The surface this binder covers on the bacterial enzyme (4S)-4-hydroxy-5-phosphonooxypentane-2,3-dione isomerase runs from a helical region across a loop to neighbouring strands. It mixes small nonpolar side chains, alanines and prolines, with charged ones such as lysine and arginine.

The target sequence is: MHTTIVHVHVKPERIDAFIEACRLNHEASIHESGNRRFDVLHSSDDPCRFVLYEAYATAAGAAAHKNTEHYQQWRDTVADMMASPRQGVPYQGLFPKG

The starting binder, an 83-residue minibinder, is: QVTERDLSKILDEIEIVKIGLVGVEAEEQAAGGASPASRRKKASLRRKLRALQALARLAQAELDRQERRAAKRKGLKYVPRNQ

Predicted complex (target, then binder):
């Protein structure tokens, strides 16, 4: 299972807009073929920090996500909301298997 | 001029290359080790990754300069992105 943890740092005045953009992207992404997880996590300690927990059955599915309209709309929408560049860190999902 | 969208697209390309590297590593594990072909593929992806990371650093530095100029024109205190 191909997993990406995306670390996001959002400008304080853009938090609500970021959450709404993430809601739209999440709703579409969970219907992509091979999607296993698309969780949006809000830090309990720092309201400006989020994690996107993305899991796909294959690396090809994870790459195909980047070509979807809903992802590209998200990317373009949130670009000016970043307090620092987002960091997508890939992992091989060991457990659960899928 | 460099935009936030330009930087975001460079970050996408970086993630795609990292996905490729993880994929090759998984193939190597399934095959019982690296091969000359898999080593060449990883070397190529690592070269591309380094070039993209350098482009991202340049893009970020230019965005920081643009933000400093914009804040100065408005009399606002500049706050760097990576503090």
């Amino acid at each position: 299972m191909h997993t990406t943890i995306v670390h996001v740092h959002v400008k304080p005045e853009r938090i609500d807009a970021f959450i709404e953009a993430c809601r739209l992207n999440h709703e579409a992404s969970i219907h992509e073929s091979g999607n296993r997880r698309f969780d949006v996590l809000h830090s309990s300690d720092d309201p400006c920090r989020f994690v996107l927990y993305e899991a796909y059955a294959t690396a090809a599915g994870a790459a195909a996500h980047k070509n979807t309209e809903h992802y590209q709309q998200w990317r373009d929408t949130v670009a000016d909301m970043m307090a620092s560049p987002r960091q997508g860190v890939p992992y091989q999902g060991l457990f659960p298997k899928g | 001029q460099v935009t936030e969208r330009d930087l975001s697209k460079i970050l996408d390309e970086i993630e795609i290359v990292k996905i490729g590297l993880v994929g090759v590593e998984a193939e190597e594990q399934a095959a019982g080790g690296a091969s000359p072909a898999s080593r060449r593929k990883k070397a190529s992806l690592r070269r591309k990754l380094r070039a993209l990371q350098a482009l991202a650093r340049l893009a970020q530095a230019e965005l920081d300069r643009q933000e400093r100029r914009a804040a100065k024109r408005k009399g606002l205190k500049y706050v760097p992105r990576n503090q």

All structures and effects on binding described here come from computational prediction, and none from a laboratory measurement.

The binder lays its first helix along this surface, with smaller contributions from its second helix and its C-terminal loop. Each step mutates the binder and compares the variant with the parent, the best design so far. Only a variant that ranks better replaces the parent.

Step 1 is Ile19Pro. In the first helix, Ile19 nestles among target His2, Ala59, Ala62 and Ala63. The predicted call is a large reduction in binding. The variant cannot be placed on the target with confidence. Proline removes much of the nonpolar side chain and interrupts backbone hydrogen bonding within a helix, and either could be responsible.

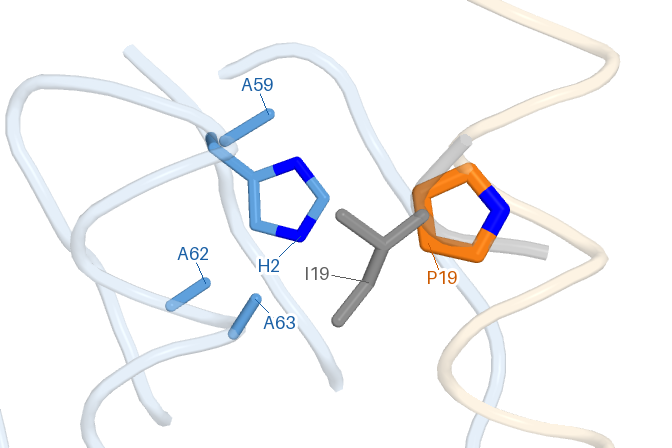
Ile19Pro beside target His2, Ala59, Ala62 and Ala63, with the old side chain in gray, the new one in orange and target residues in blue. These views use one predicted model apiece and draw its polar contacts as dashes; the text follows the consensus of the predictions, so the two can differ.

Step 2, Asn82Leu, changes a residue of the C-terminal loop that only grazes target Ser84 and Pro85. The variant is predicted to keep about the affinity of the parent. Leucine finds no lasting contact, which suggests that there is little here for a hydrophobic side chain to rest on.

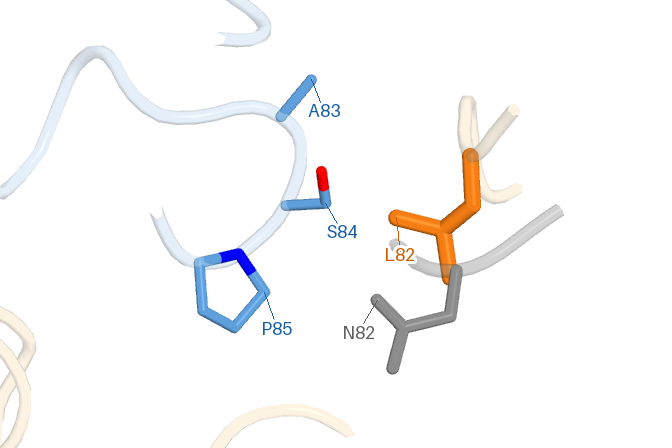
Asn82Leu near target Ala83, Ser84 and Pro85.

Step 3 is Ile16Met/Val22Lys, both in the first helix. Ile16 lies against target Lys66, and Val22 against target His2 and Pro90. The variant is expected to perform on par with the parent. Both new residues keep those partners, and Met16 also reaches target Ala63. Other contacts shift, including a new salt bridge from binder Glu4 to target Lys11. Methionine and the hydrocarbon stem of lysine may be adequate substitutes, though their separate effects are unknown.

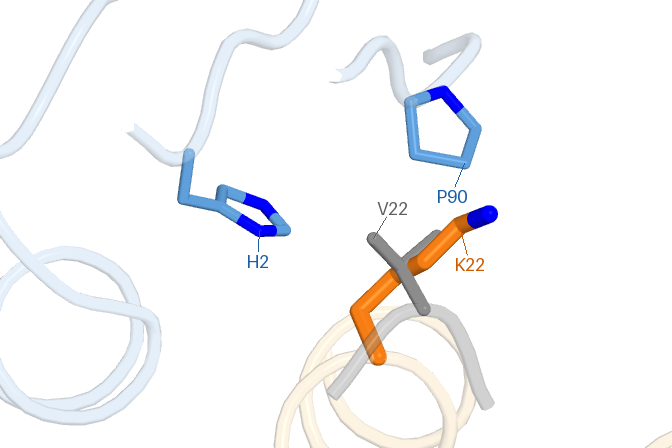
Val22Lys with target His2 and Pro90.

Step 4 is Arg81Leu. This loop arginine touches target Ala83 and sits close to the like charge of target Lys11. The prediction is essentially no change in binding. Leu81 has no stable partner, while binder Glu4 pairs with target Lys11 but also approaches the negative target Asp80. Relieved repulsion and lost packing may cancel, or both may be minor.

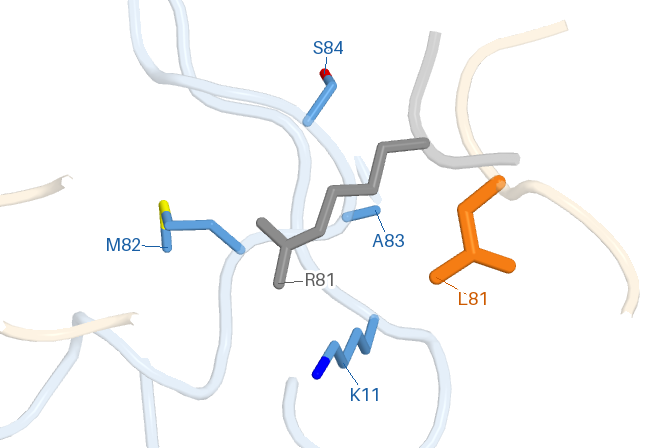
Arg81Leu near target Lys11, Met82, Ala83 and Ser84.

Step 5, Leu7Gly, removes a first-helix side chain that just brushes target Pro85. In the model, the variant holds roughly the parent's affinity. Gly7 makes no consistent contact, and binder Ser8 stops resting on target Arg75. The leucine appears to contribute little in this parent.

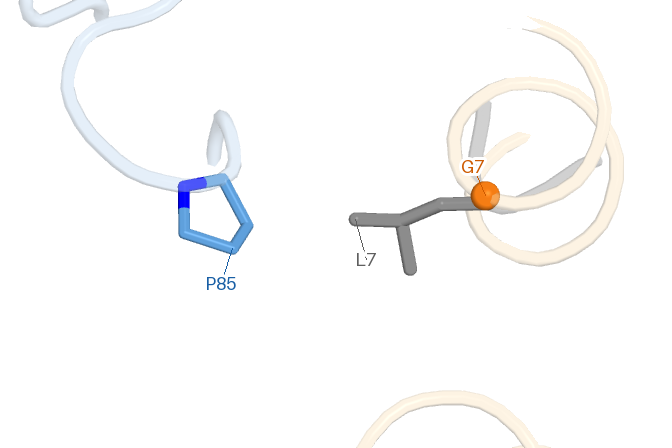
Leu7Gly beside target Pro85.

Step 6, Arg81Lys, keeps the positive charge of the residue next to target Ala83 and Lys11. Against the target, predicted performance is level with the parent. Lysine gives up the Ala83 contact, again suggesting that it is dispensable.

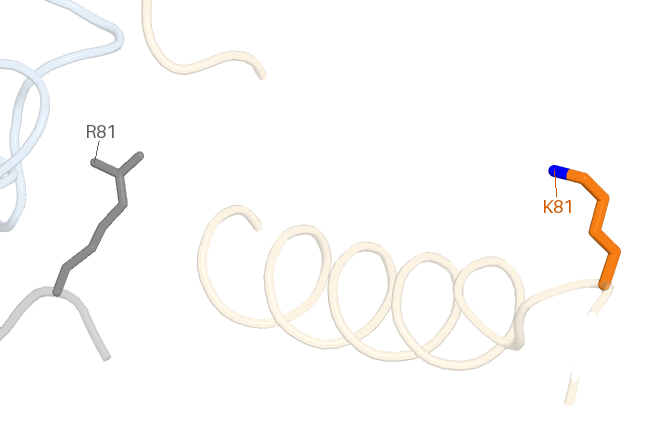
Arg81Lys, with the old binder laid onto the new pose and no target residue near enough to draw.

Step 7, Ile19Leu, puts an isomer in place of the side chain that meets target His2, Ala59, Ala62 and Ala63. The computed verdict is reduced binding, and no reliable bound arrangement emerges. Leucine is similarly hydrophobic and suits a helix, so the likely issue is shape: it branches one carbon farther from the backbone. Together with the proline result, this points to a site that needs a close fit.

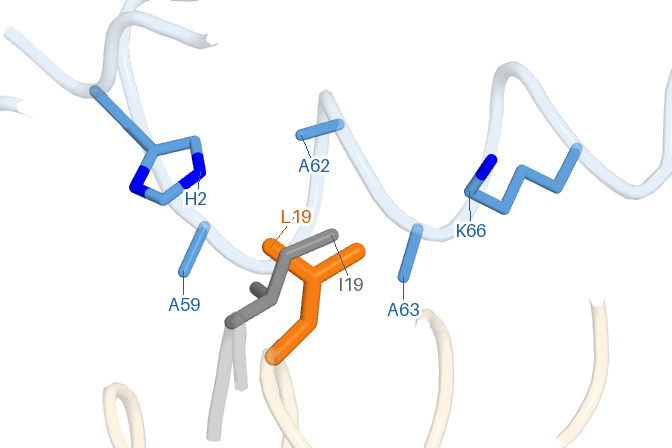
Ile19Leu among target His2, Ala59, Ala62, Ala63 and Lys66.

Step 8 is Glu4Pro, at the start of the first helix, where the glutamate rests on target Ala79 and Asp80. The variant is predicted to gain affinity and becomes the parent. Pro4 keeps the same partners, so the contacts alone do not explain the gain. Plausibly it helps to remove a negative charge beside target Asp80. Proline also fits a helix's first turn, where the backbone NH it lacks is not needed for helical hydrogen bonding.

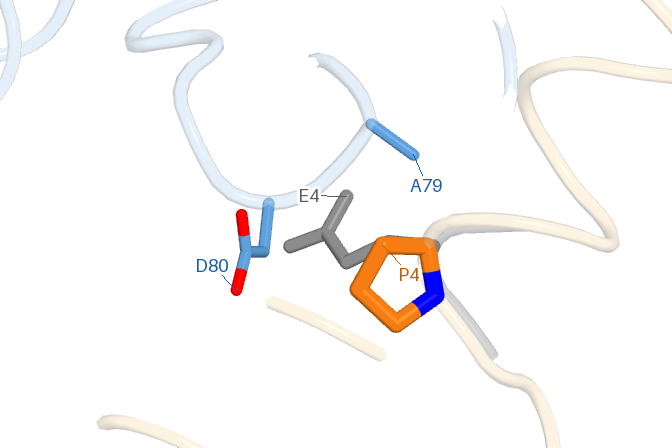
Glu4Pro against target Ala79 and Asp80.

Step 9 is Leu7Tyr. In the new parent, Leu7 sits against target Pro85. The variant is modelled to perform worse than the parent. Tyr7 still meets Pro85, but binder Leu11 loses its own contact with that proline. Since glycine is tolerated in step 5, the trouble is probably excess bulk that disturbs a neighbour's packing.

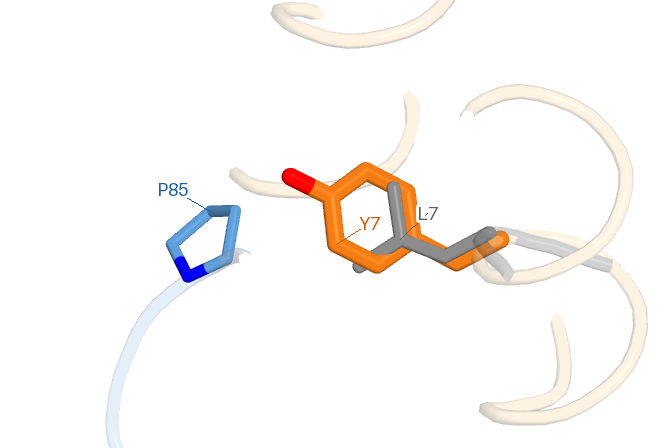
Leu7Tyr beside target Pro85.

Step 10 is Ser8Ala. This first-helix serine leans on target Arg75 and hydrogen bonds to target Arg86. The predicted call is enhanced binding, and Ala8 joins Pro4 in the parent. Alanine keeps the Arg75 contact without the hydrogen bonding. Its stronger helix preference may outweigh that loss, especially as a hydroxyl must shed water to bond at an interface.

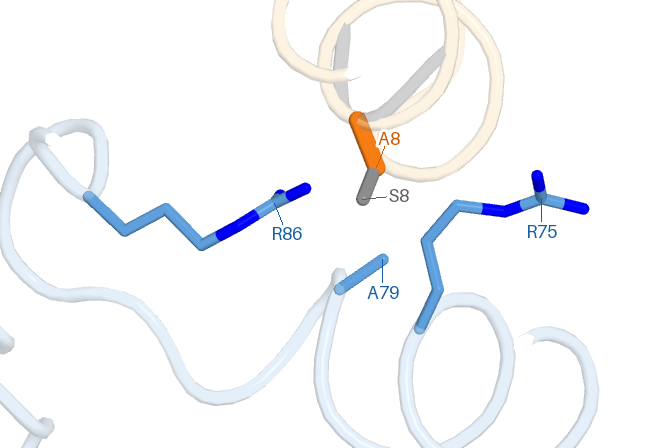
Ser8Ala with target Arg75, Ala79 and Arg86.

Step 11, Gln60Glu, adds a charge where the second helix touches target Pro85. The variant is expected to retain about the parent's affinity. Glu60 keeps that contact, although binder Arg81 lets go of target Ala83. The similar shapes of glutamine and glutamate probably matter more here than their charge.

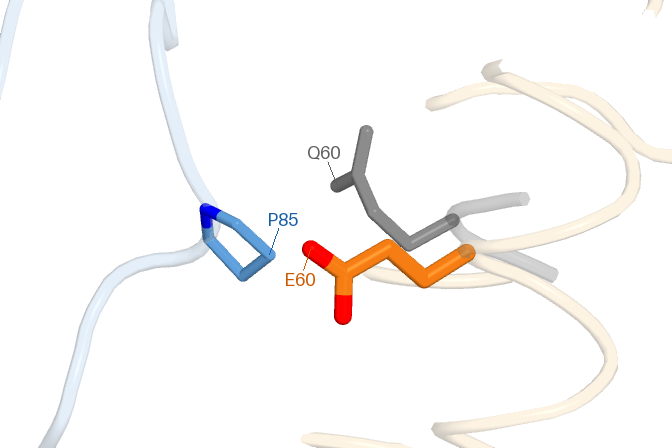
Gln60Glu beside target Pro85.

Step 12 is Glu15Tyr/Gln29Lys, both in the first helix. Glu15 contacts target Lys66 and Gly88 and forms salt bridges with target Lys66 and Arg86, while Gln29 has no regular partner. Against the target, the variant is computed to match the parent. Tyr15 hydrogen bonds to target His2 and Thr4 and lies against Thr4, Lys66 and Pro90, while Lys29 stays unengaged. Packing also shifts at binder Leu11, Ile16 and Ile19. The ring's contacts may offset the lost salt bridges, but the tyrosine is not tested alone.

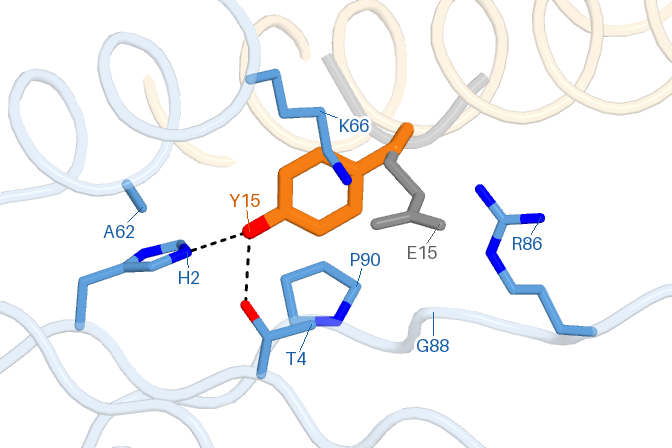
Glu15Tyr among target residues including His2, Thr4, Lys66, Arg86 and Pro90.

Step 13 is Ile16Met/Arg81Lys. Ile16 touches target Lys66. In this parent Arg81, still near target Lys11, hydrogen bonds to the backbone of target Met82 and Ala83 and rests on Ala83 and Ser84. The prediction leaves binding about where it was. Met16 again adds target Ala63, and Lys81 disengages. As Arg81Lys alone is neutral in step 6, the simplest reading is that neither mutation matters much.

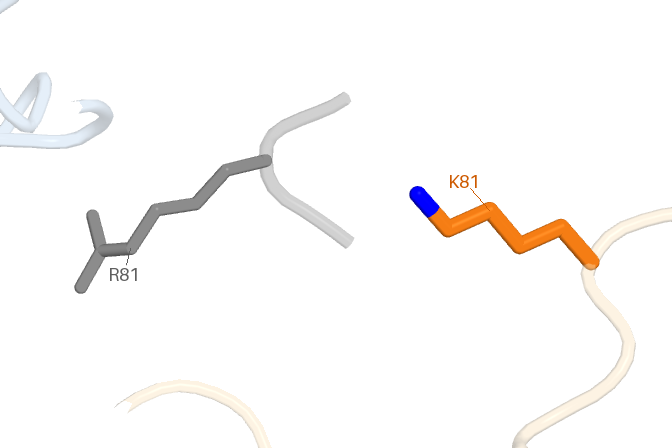
Arg81Lys in the double variant, with the old binder overlaid on the new pose and no target residue within drawing range.

Step 14 is Asp12Tyr. From the first helix, Asp12 forms salt bridges with target Lys66, Arg75 and Arg86, and both touches and hydrogen bonds to target Tyr71. The variant is predicted to lose a great deal of affinity. The model finds no trustworthy way to dock it. A small carboxylate suits this cluster of positive charges, whereas a neutral ring cannot form the salt bridges and may crowd the site.

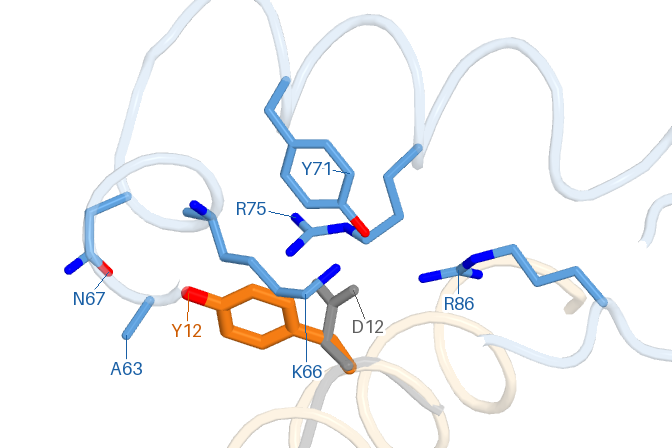
Asp12Tyr laid onto the parent's pose, near target residues including Lys66, Tyr71, Arg75 and Arg86.

Step 15 is Arg5Asn/Asp12Met. Early in the first helix, Arg5 lies on target Asp76 and hydrogen bonds to its backbone, while Asp12 holds the network just described. The variant is predicted to perform far worse than the parent, and its placement on the target is uncertain. Loss of the carboxylate, shared with step 14, is the likeliest cause, though Arg5Asn may contribute.

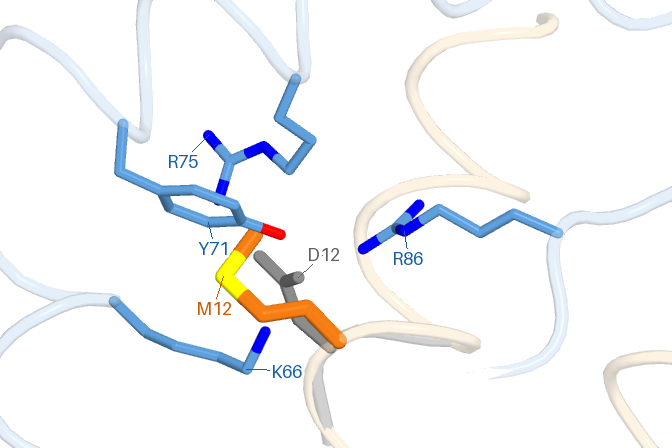
Asp12Met laid onto the parent's pose, with target Lys66, Tyr71, Arg75 and Arg86.

Step 16 is Lys18Met/Ala54Pro. Lys18 in the first helix rests on target Pro90, and Ala54 in the second has no persistent target contact. The computed verdict is stronger binding, so both mutations enter the parent. Met18 stays on Pro90, and Pro54 remains unengaged. Binder Val22 gains target Gln92, while binder Arg81 loses a hydrogen bond to the backbone of target Ala83. Methionine may suit the nonpolar proline ring better than lysine does, or Pro54 may adjust the second helix. Neither mutation can be credited alone.

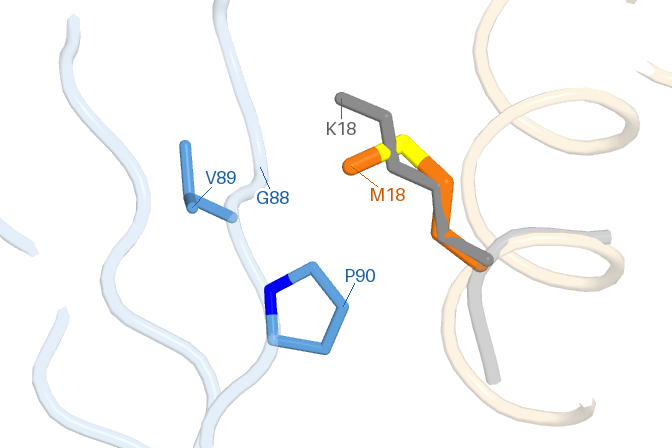
Lys18Met beside target Gly88, Val89 and Pro90.

Step 17 is Ala26Glu, farther along the first helix, where the alanine meets target Gln92. The variant is expected to lose affinity. Glu26 only skims target Ala59 and Gln92, and binder Val22 loses its Gln92 contact. A longer, charged side chain seems to loosen this end of the interface.

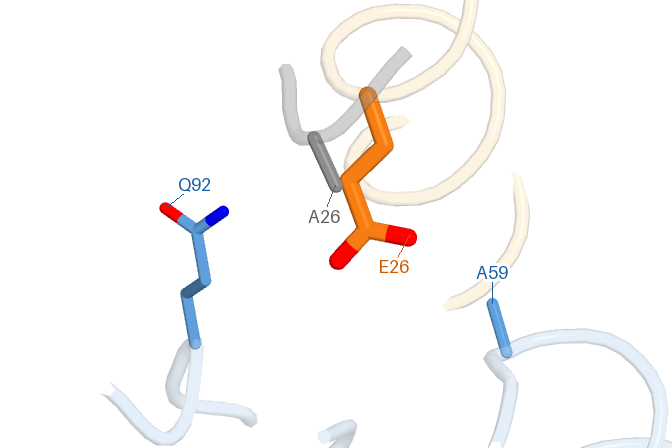
Ala26Glu near target Ala59 and Gln92.

Step 18, Arg81Glu, reverses the charge of a loop residue that has no firm target contact in the current parent. Against the target, modelled performance is on par with the parent. Glu81 finds no partner either, consistent with a position that contributes little whatever its charge.

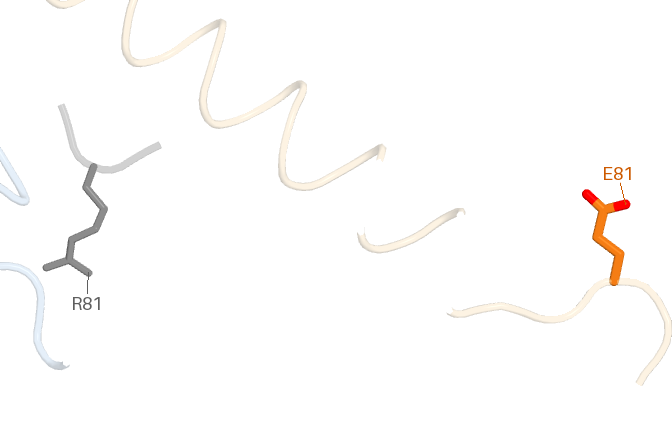
Arg81Glu, with the old binder superposed on the new pose and no target residue close enough to show.

Step 19 is Ile16Glu, at the first-helix position that lies against target Lys66. The predicted call is weaker binding. Glu16 forms no salt bridge and makes only glancing contact with target Ala63 and Lys66, while binder Val22 parts from target Gln92. Since methionine is tolerated in two paired variants, this position probably needs nonpolar packing along the lysine's stem more than an opposite charge.

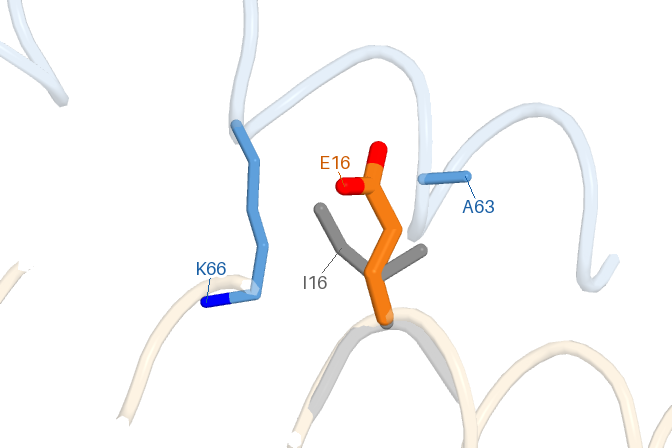
Ile16Glu beside target Ala63 and Lys66.

The best design of the series is the parent from step 16, Glu4Pro/Ser8Ala/Lys18Met/Ala54Pro. It ranks far above the start in predicted binding, and its interface is modelled with confidence.

Its sequence is: QVTPRDLAKILDEIEIVMIGLVGVEAEEQAAGGASPASRRKKASLRRKLRALQPLARLAQAELDRQERRAAKRKGLKYVPRNQ

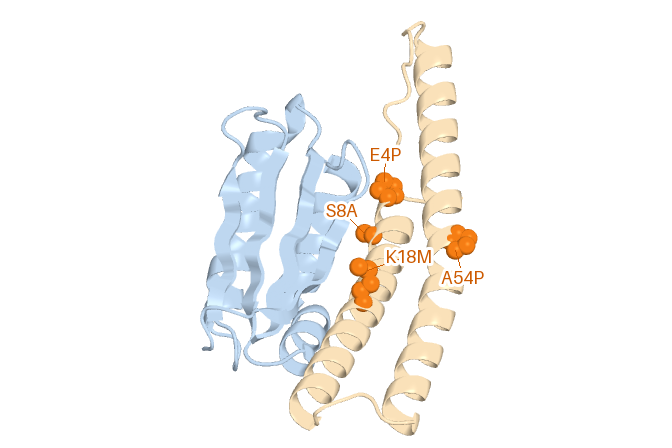
The final complex, with the target in pale blue, the binder in pale orange and the side chains that differ from the start as orange spheres.

Against this target, the predictions favor a helix with both a charged anchor and a closely fitted nonpolar one. Binder Asp12 supplies a carboxylate to target Tyr71, Arg75 and Arg86, and binder Ile19 fits against target His2, Ala59, Ala62 and Ala63, where even leucine falls short. Between them, binder position 16 does best with a nonpolar side chain on target Lys66. Binder Glu15 pairs with target Lys66 and Arg86, though a tyrosine with different contacts appears acceptable.

Around these anchors, the predictions favor proline at binder position 4 beside target Ala79 and Asp80, alanine at 8 against target Arg75, and alanine at 26 against target Gln92. Methionine at 18, on target Pro90, is supported only together with Pro54. Binder Leu11 and Val22 add packing on the target's prolines, while the substitutions tried at 60, 81 and 82 make little difference. The changes to avoid are removing the carboxylate at 12, putting proline or a differently branched side chain at 19, adding a bulky ring at 7, and placing glutamate at 16 or 26.